Engineer: The target is an SCP-2 sterol transfer family protein: MAVTCAEIFARMPEQFDAEVAGDWDAKVAYKIEGEGGGNWAMTVSNGSCSVAQGEVDDATATIITDCETWVGIAEGSVEPTTAFMTGKIRIEGNMADVMKAQKVIKRADA

The starting binder is a nanobody: QVQLVESGGGLVQAGGSLRLSCAASRRISEELFIAWFRQAPGKEREFVAKIFIALDATTYGDSVKGRFTISRDKGKNTVYLQMDSLKPEDTAVYYCAARNPQRTSDEPDEYDYWGQGTQVTVSS

Modelled complex:
Amino acid sequence: MAVTCAEIFARMPEQFDAEVAGDWDAKVAYKIEGEGGGNWAMTVSNGSCSVAQGEVDDATATIITDCETWVGIAEGSVEPTTAFMTGKIRIEGNMADVMKAQKVIKRADA
Amino acid sequence: QVQLVESGGGLVQAGGSLRLSCAASRRISEELFIAWFRQAPGKEREFVAKIFIALDATTYGDSVKGRFTISRDKGKNTVYLQMDSLKPEDTAVYYCAARNPQRTSDEPDEYDYWGQGTQVTVSS
């Protein structure tokens, strides 16, 4: 069974690293285009992380990609900077929050 | 609004090197791509290289990969294109351009700000 984008997002709070997050508070939206896609938002507050499905209007940053790219990043087969530079990831809003979001979520070993 | 000015073009023999500069009229936002394009006579503008300022991340067109290097001065408003192992096929007007990261590609019409261009001529 291939890992789905929904499964990746459902597991994100379990992979959250509170020490890396420190006192960082943010809401980051994810728009996953195409087959298997959808909208999710990660909220980091007071050293805690939650992820909800749906659109939000109060995110400081939005990450736009497709499910194949997102699964590849989660599995370690796609390098995030390379995906960004080749247009497989687009970013709206606060770039610093996007960079921090990438650091606070530990990717599992394959 | 940023204004871009290219310099460093000229005539060089094949196998030689040139360094182009792209000076910005004001501080370059860290959330911009700065790119070099070129246009040979009778051809469309061709993507050469880009740098995303915040990350110092770079990408190159296939025809120049391994020969050209894009870079910038930290704390300054200047981006460079080091061109080594030049070939007559590199002869073109070279343009500096800038775009926001929300654009979807490196097609010329996705770039919002352009310089006037600098001529590079590589003789055989």

Analyst: All structures and shifts in binding here are a computer model's assessment of predicted interfaces, not measurements.

Engineer: Numbering each chain sequentially, with no antibody scheme, the first step changes the binder by E31→P and A57→I. What happens?

Analyst: E31 in CDR1 rests against target M95, and A57 in CDR2 against target M85. Computed binding goes down sharply, so the starting design remains the reference. The variant has no reliable pose. Proline may distort the loop, or isoleucine may crowd M85, but the two effects can't be separated.

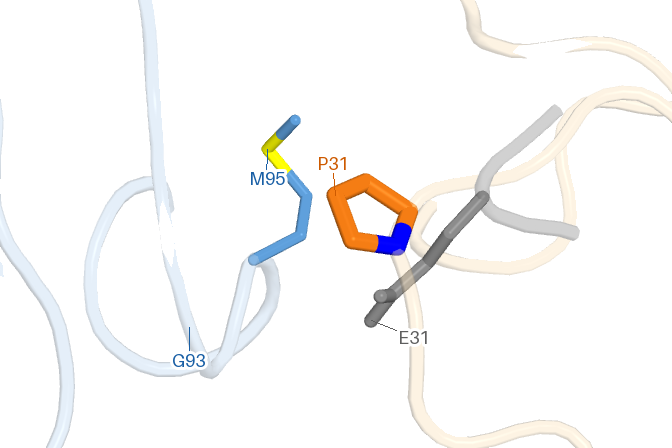
Binder E31→P is shown near target G93 and M95, with the old side chain gray, the new one orange and target residues blue. Throughout, dashed lines are the polar contacts of just the one model drawn; a bond that most other predictions lack is treated as absent in the text.

Engineer: What about D106→N in the binder's CDR3?

Analyst: D106 has no consistent contact with the target. The variant is predicted to bind worse, and its placement is uncertain. The contacts don't explain this, though the charge might help shape the loop.

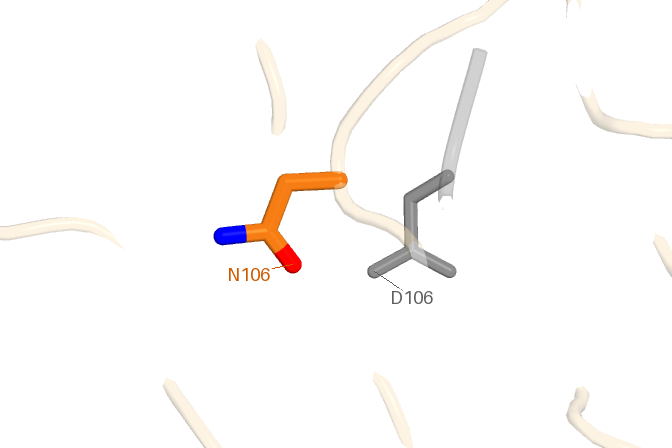
Binder D106→N is shown with no target residue near enough to draw.

Engineer: And A57→Y with T58→S, both in CDR2?

Analyst: A57 sits against target M85, which T58 only grazes. This pair is predicted to bind much worse, with no dependable pose. Serine removes just a methyl group, while tyrosine adds a whole ring, so crowding at 57 is my suspicion, though neither change is tested alone.

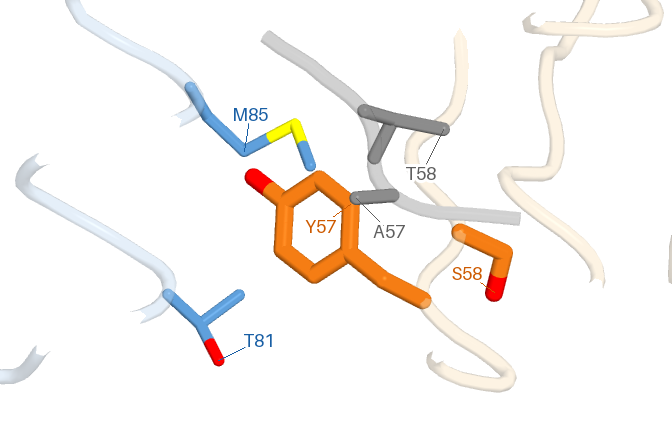
Binder A57→Y and T58→S appear beside target T81 and M85.

Engineer: How does T104→D fare?

Analyst: T104 in CDR3 lies against target R90. Computed binding falls a long way, and no clear arrangement emerges. Aspartate beside arginine might suggest a salt bridge, but that requires suitable geometry. Threonine's branched, partly nonpolar shape probably fits here in a way the carboxylate can't replace.

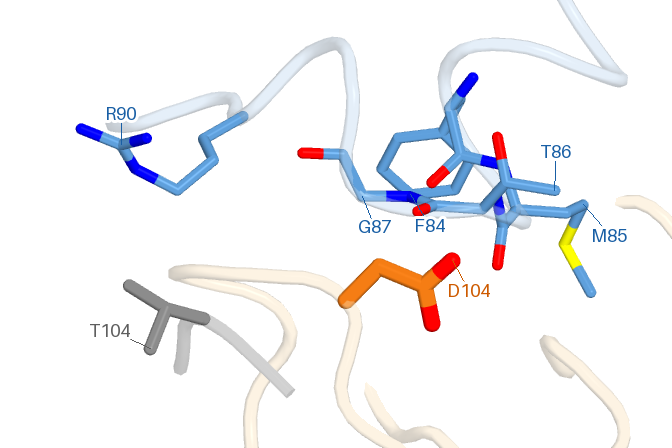
Binder T104→D is laid onto the earlier design's pose, near target F84, M85, T86, G87 and R90.

Engineer: What comes of F52→Y together with P101→S?

Analyst: F52 in CDR2 touches target F84, M85 and M95, and P101 in CDR3 touches F84. Computed binding is about level, so the reference stays. Both new residues keep those contacts, although binder L55 loses its contact with F84. Tyrosine retains the aromatic ring, which probably preserves the fit against this hydrophobic patch.

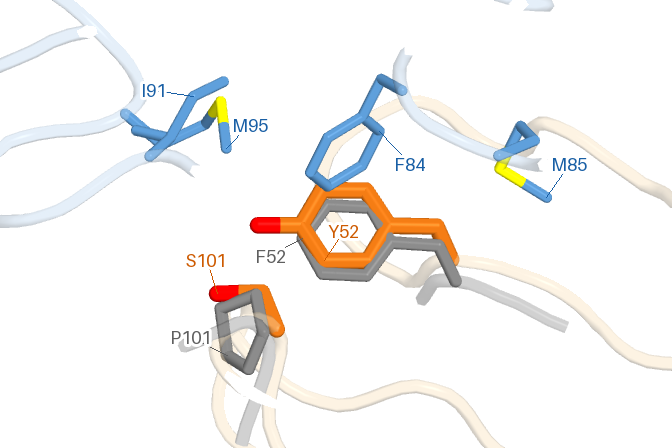
Binder F52→Y and P101→S are shown with target F84, M85, I91 and M95.

Engineer: What about A54→M and T59→V in CDR2?

Analyst: A54 has no stable contact, and T59 just brushes target M85. Computed binding goes up, and this design becomes the reference, carrying both changes forward. M54 reaches target M95 and M99, while V59 settles against M85. The long, flexible methionine seems to cover nonpolar surface that alanine can't reach, and valine swaps threonine's hydroxyl for a methyl better suited to a methionine neighbour. Either or both could supply the gain.

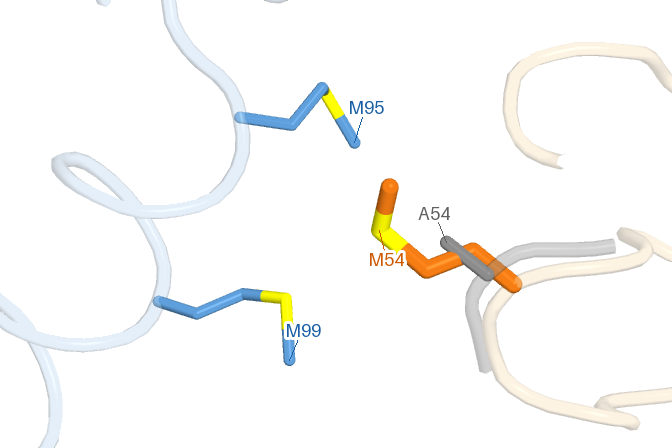
Binder A54→M is shown with target M95 and M99.

Engineer: From that reference, what do F33→T and L55→S do?

Analyst: F33 in CDR1 lies against target F84 and M85, and L55 in CDR2 against F84 and M99. The variant is predicted to bind far worse and can't be placed with confidence. Both changes trade a large hydrophobic side chain for a small polar one, probably leaving the patch poorly covered.

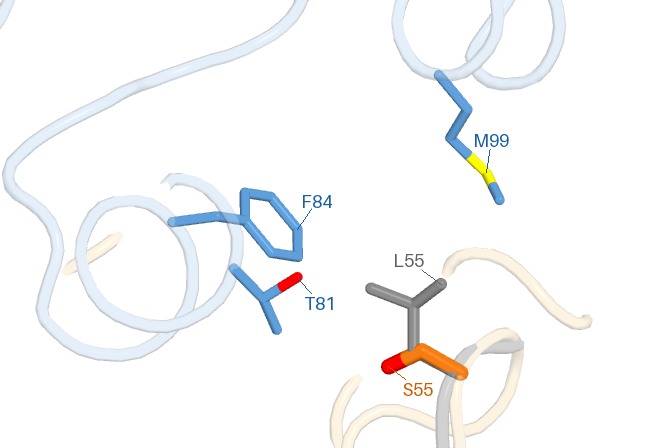
Binder L55→S is overlaid on the earlier design's pose, near target T81, F84 and M99.

Engineer: And L55→F with V59→I?

Analyst: Binder L55 touches target F84 and M99, and binder V59 touches target M85. Computed binding hardly moves, and neither change is kept. The new residues have the same partners as the old. These sites appear to accept somewhat larger hydrophobic groups without profiting from them, at least in combination.

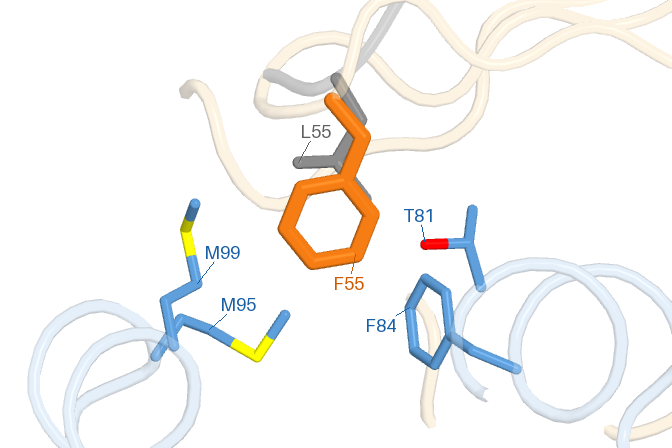
Binder L55→F appears among target T81, F84, M95 and M99.

Engineer: What does F33→S do by itself?

Analyst: In the reference, the binder's F33 ring meets target F84 and M85. Computed binding drops steeply, leaving no trustworthy pose. This time the loss belongs to position 33 alone. Serine is probably too short and polar to replace a ring against those two nonpolar side chains.

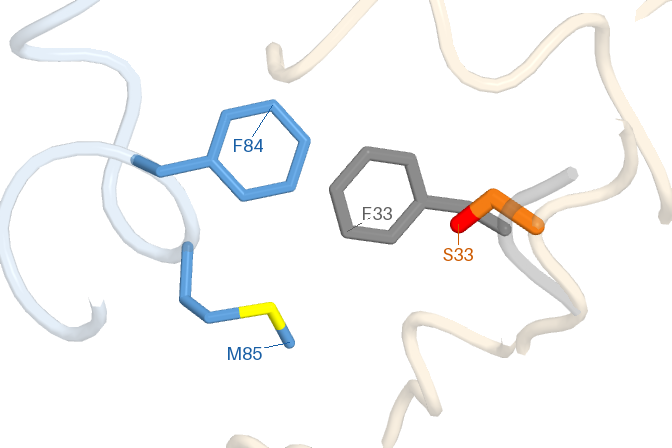
Binder F33→S is laid onto the earlier design's pose beside target F84 and M85.

Engineer: How about K50→N in CDR2?

Analyst: K50 lies along target M85 and donates a hydrogen bond to its backbone. With asparagine, the design is predicted to bind much worse, and its position is unresolved. Asparagine can donate hydrogen bonds too, but it likely lacks the reach, and it gives up lysine's charge and long nonpolar stem.

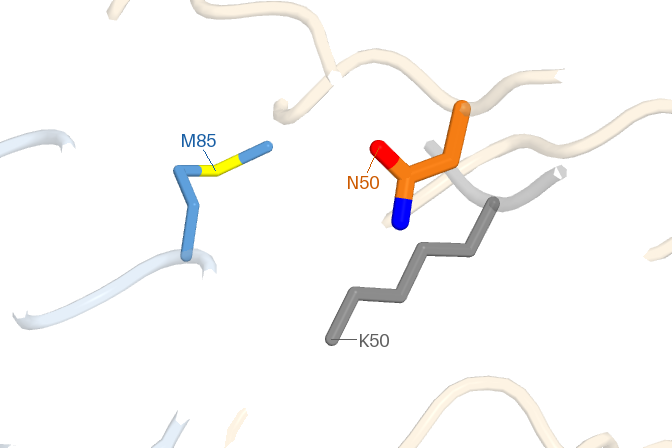
Binder K50→N is shown next to target M85.

Engineer: What happens with F52→I?

Analyst: Binder F52 spans target F84, M85 and M95. Computed binding goes down heavily, with no pose firm enough to read contacts from. Since tyrosine is tolerated here in an earlier paired step, the site seems to need a broad, flat ring. Isoleucine is hydrophobic, but shorter and branched.

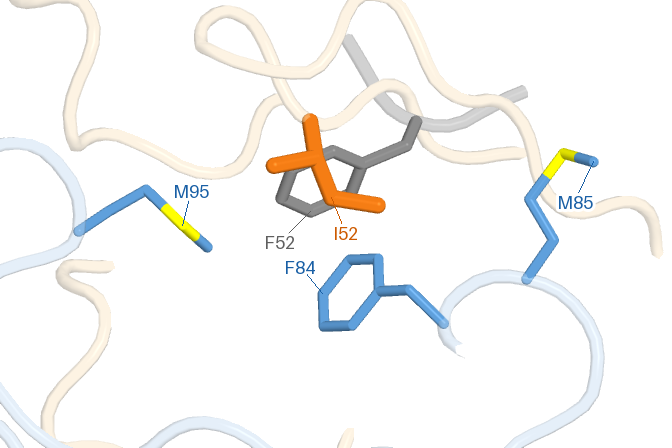
Binder F52→I appears with target F84, M85 and M95.

Engineer: And the step with F33→L?

Analyst: This again replaces the binder ring that touches target F84 and M85. The variant is predicted to bind worse, though the loss is smaller than with serine. Its placement is also uncertain. Leucine may preserve some hydrophobic coverage while missing the area and shape of phenylalanine.

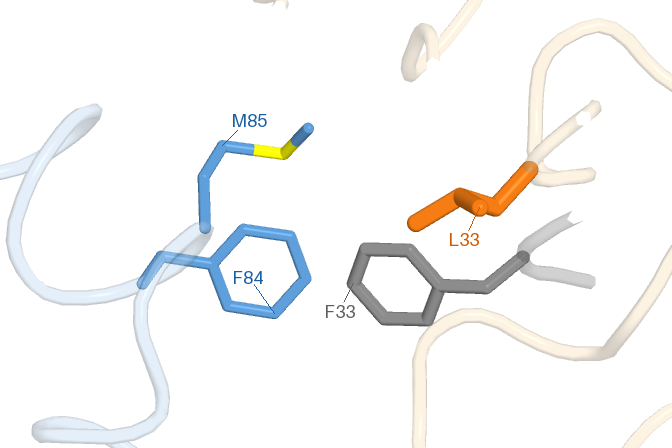
Binder F33→L is shown beside target F84 and M85.

Engineer: What do M54→I and V59→W give?

Analyst: Binder M54 reaches target M95 and M99, and binder V59 rests on target M85. There is a large fall in computed binding, and no reliable pose. Isoleucine may lack methionine's reach and flexibility, or tryptophan may overfill a site that accepts valine and isoleucine. This step can't tell those apart.

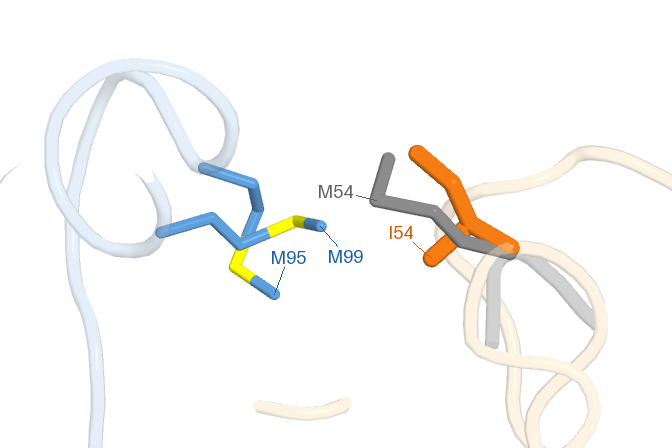
Binder M54→I is overlaid on the earlier design's pose near target M95 and M99.

Engineer: How does K50→E with A57→I turn out?

Analyst: Both binder residues touch target M85, and K50 also bonds to its backbone. The pair is predicted to bind far worse, without a settled pose. Glutamate can't ordinarily donate that hydrogen bond, and isoleucine may crowd the site. Every step enlarging A57 has fared badly, but always alongside another change, so the case for alanine is indirect.

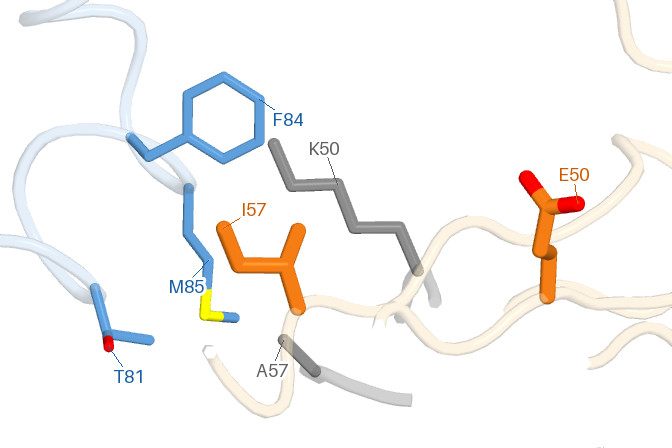
Binder A57→I and K50→E are shown with target T81, F84 and M85.

Engineer: What about E31→D in CDR1?

Analyst: E31 leans on target M95. Computed binding is essentially unchanged, so the reference keeps glutamate. Aspartate still touches M95 and carries the same charge, suggesting that the exact length of this side chain matters little.

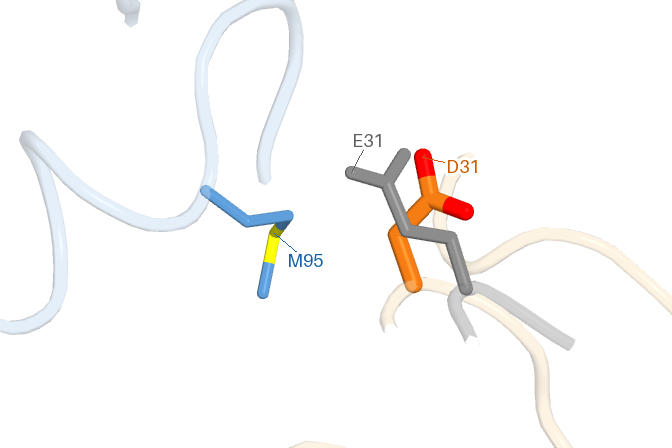
Binder E31→D appears beside target M95.

Engineer: And P101→F in CDR3?

Analyst: P101 sits against target F84. Computed binding goes up strongly, making this the new reference. F101 contacts target I91 and M95 instead. Binder Q102 gains a hydrogen bond to the backbone of target G93, while binder E31 loses its contact with M95. The ring probably covers more hydrophobic surface and may position the loop for that bond. Serine here, paired with F52→Y, brings no gain, so merely removing proline seems insufficient.

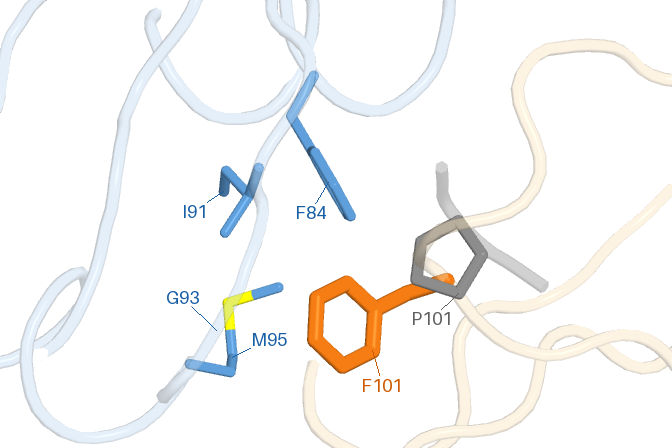
Binder P101→F is shown with target F84, I91, G93 and M95.

Engineer: Which design is best overall?

Analyst: The one carrying A54→M, T59→V and P101→F. It is predicted to bind far better than the start, with a confidently modelled interface. Its sequence is: QVQLVESGGGLVQAGGSLRLSCAASRRISEELFIAWFRQAPGKEREFVAKIFIMLDATVYGDSVKGRFTISRDKGKNTVYLQMDSLKPEDTAVYYCAARNFQRTSDEPDEYDYWGQGTQVTVSS

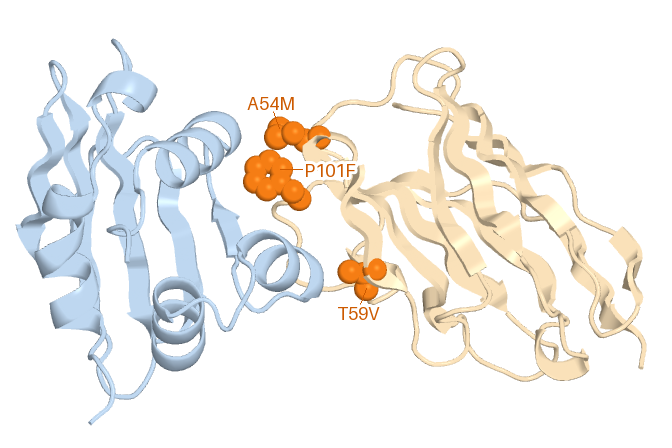
The whole final complex has the target in pale blue and the binder in pale orange, with the side chains that differ from the start as orange spheres.

Engineer: So what does this target want from a binder?

Analyst: The predictions favor close hydrophobic coverage of target F84, M85, I91 and M95. On the binder, that means aromatic rings at 33, 52 and 101, supported by the pairing of a flexible methionine at 54 with a modest aliphatic side chain at 59. They also favor K50 and Q102 hydrogen bonding to the target backbone at M85 and G93 respectively, and T104 against target R90.

The changes to avoid are removing the rings at binder 33 or 52, replacing K50 with a shorter or acidic residue, and putting aspartate at 104. D106 is best kept despite its lack of steady contact. Paired steps suggest, less firmly, keeping 57 small and avoiding isoleucine at 54, tryptophan at 59 and serine at 55, although L55 is not among the best design's steady contacts. Across this patch, the predictions favor side chains whose shape and reach fit the site, and hydrophobicity alone is not enough.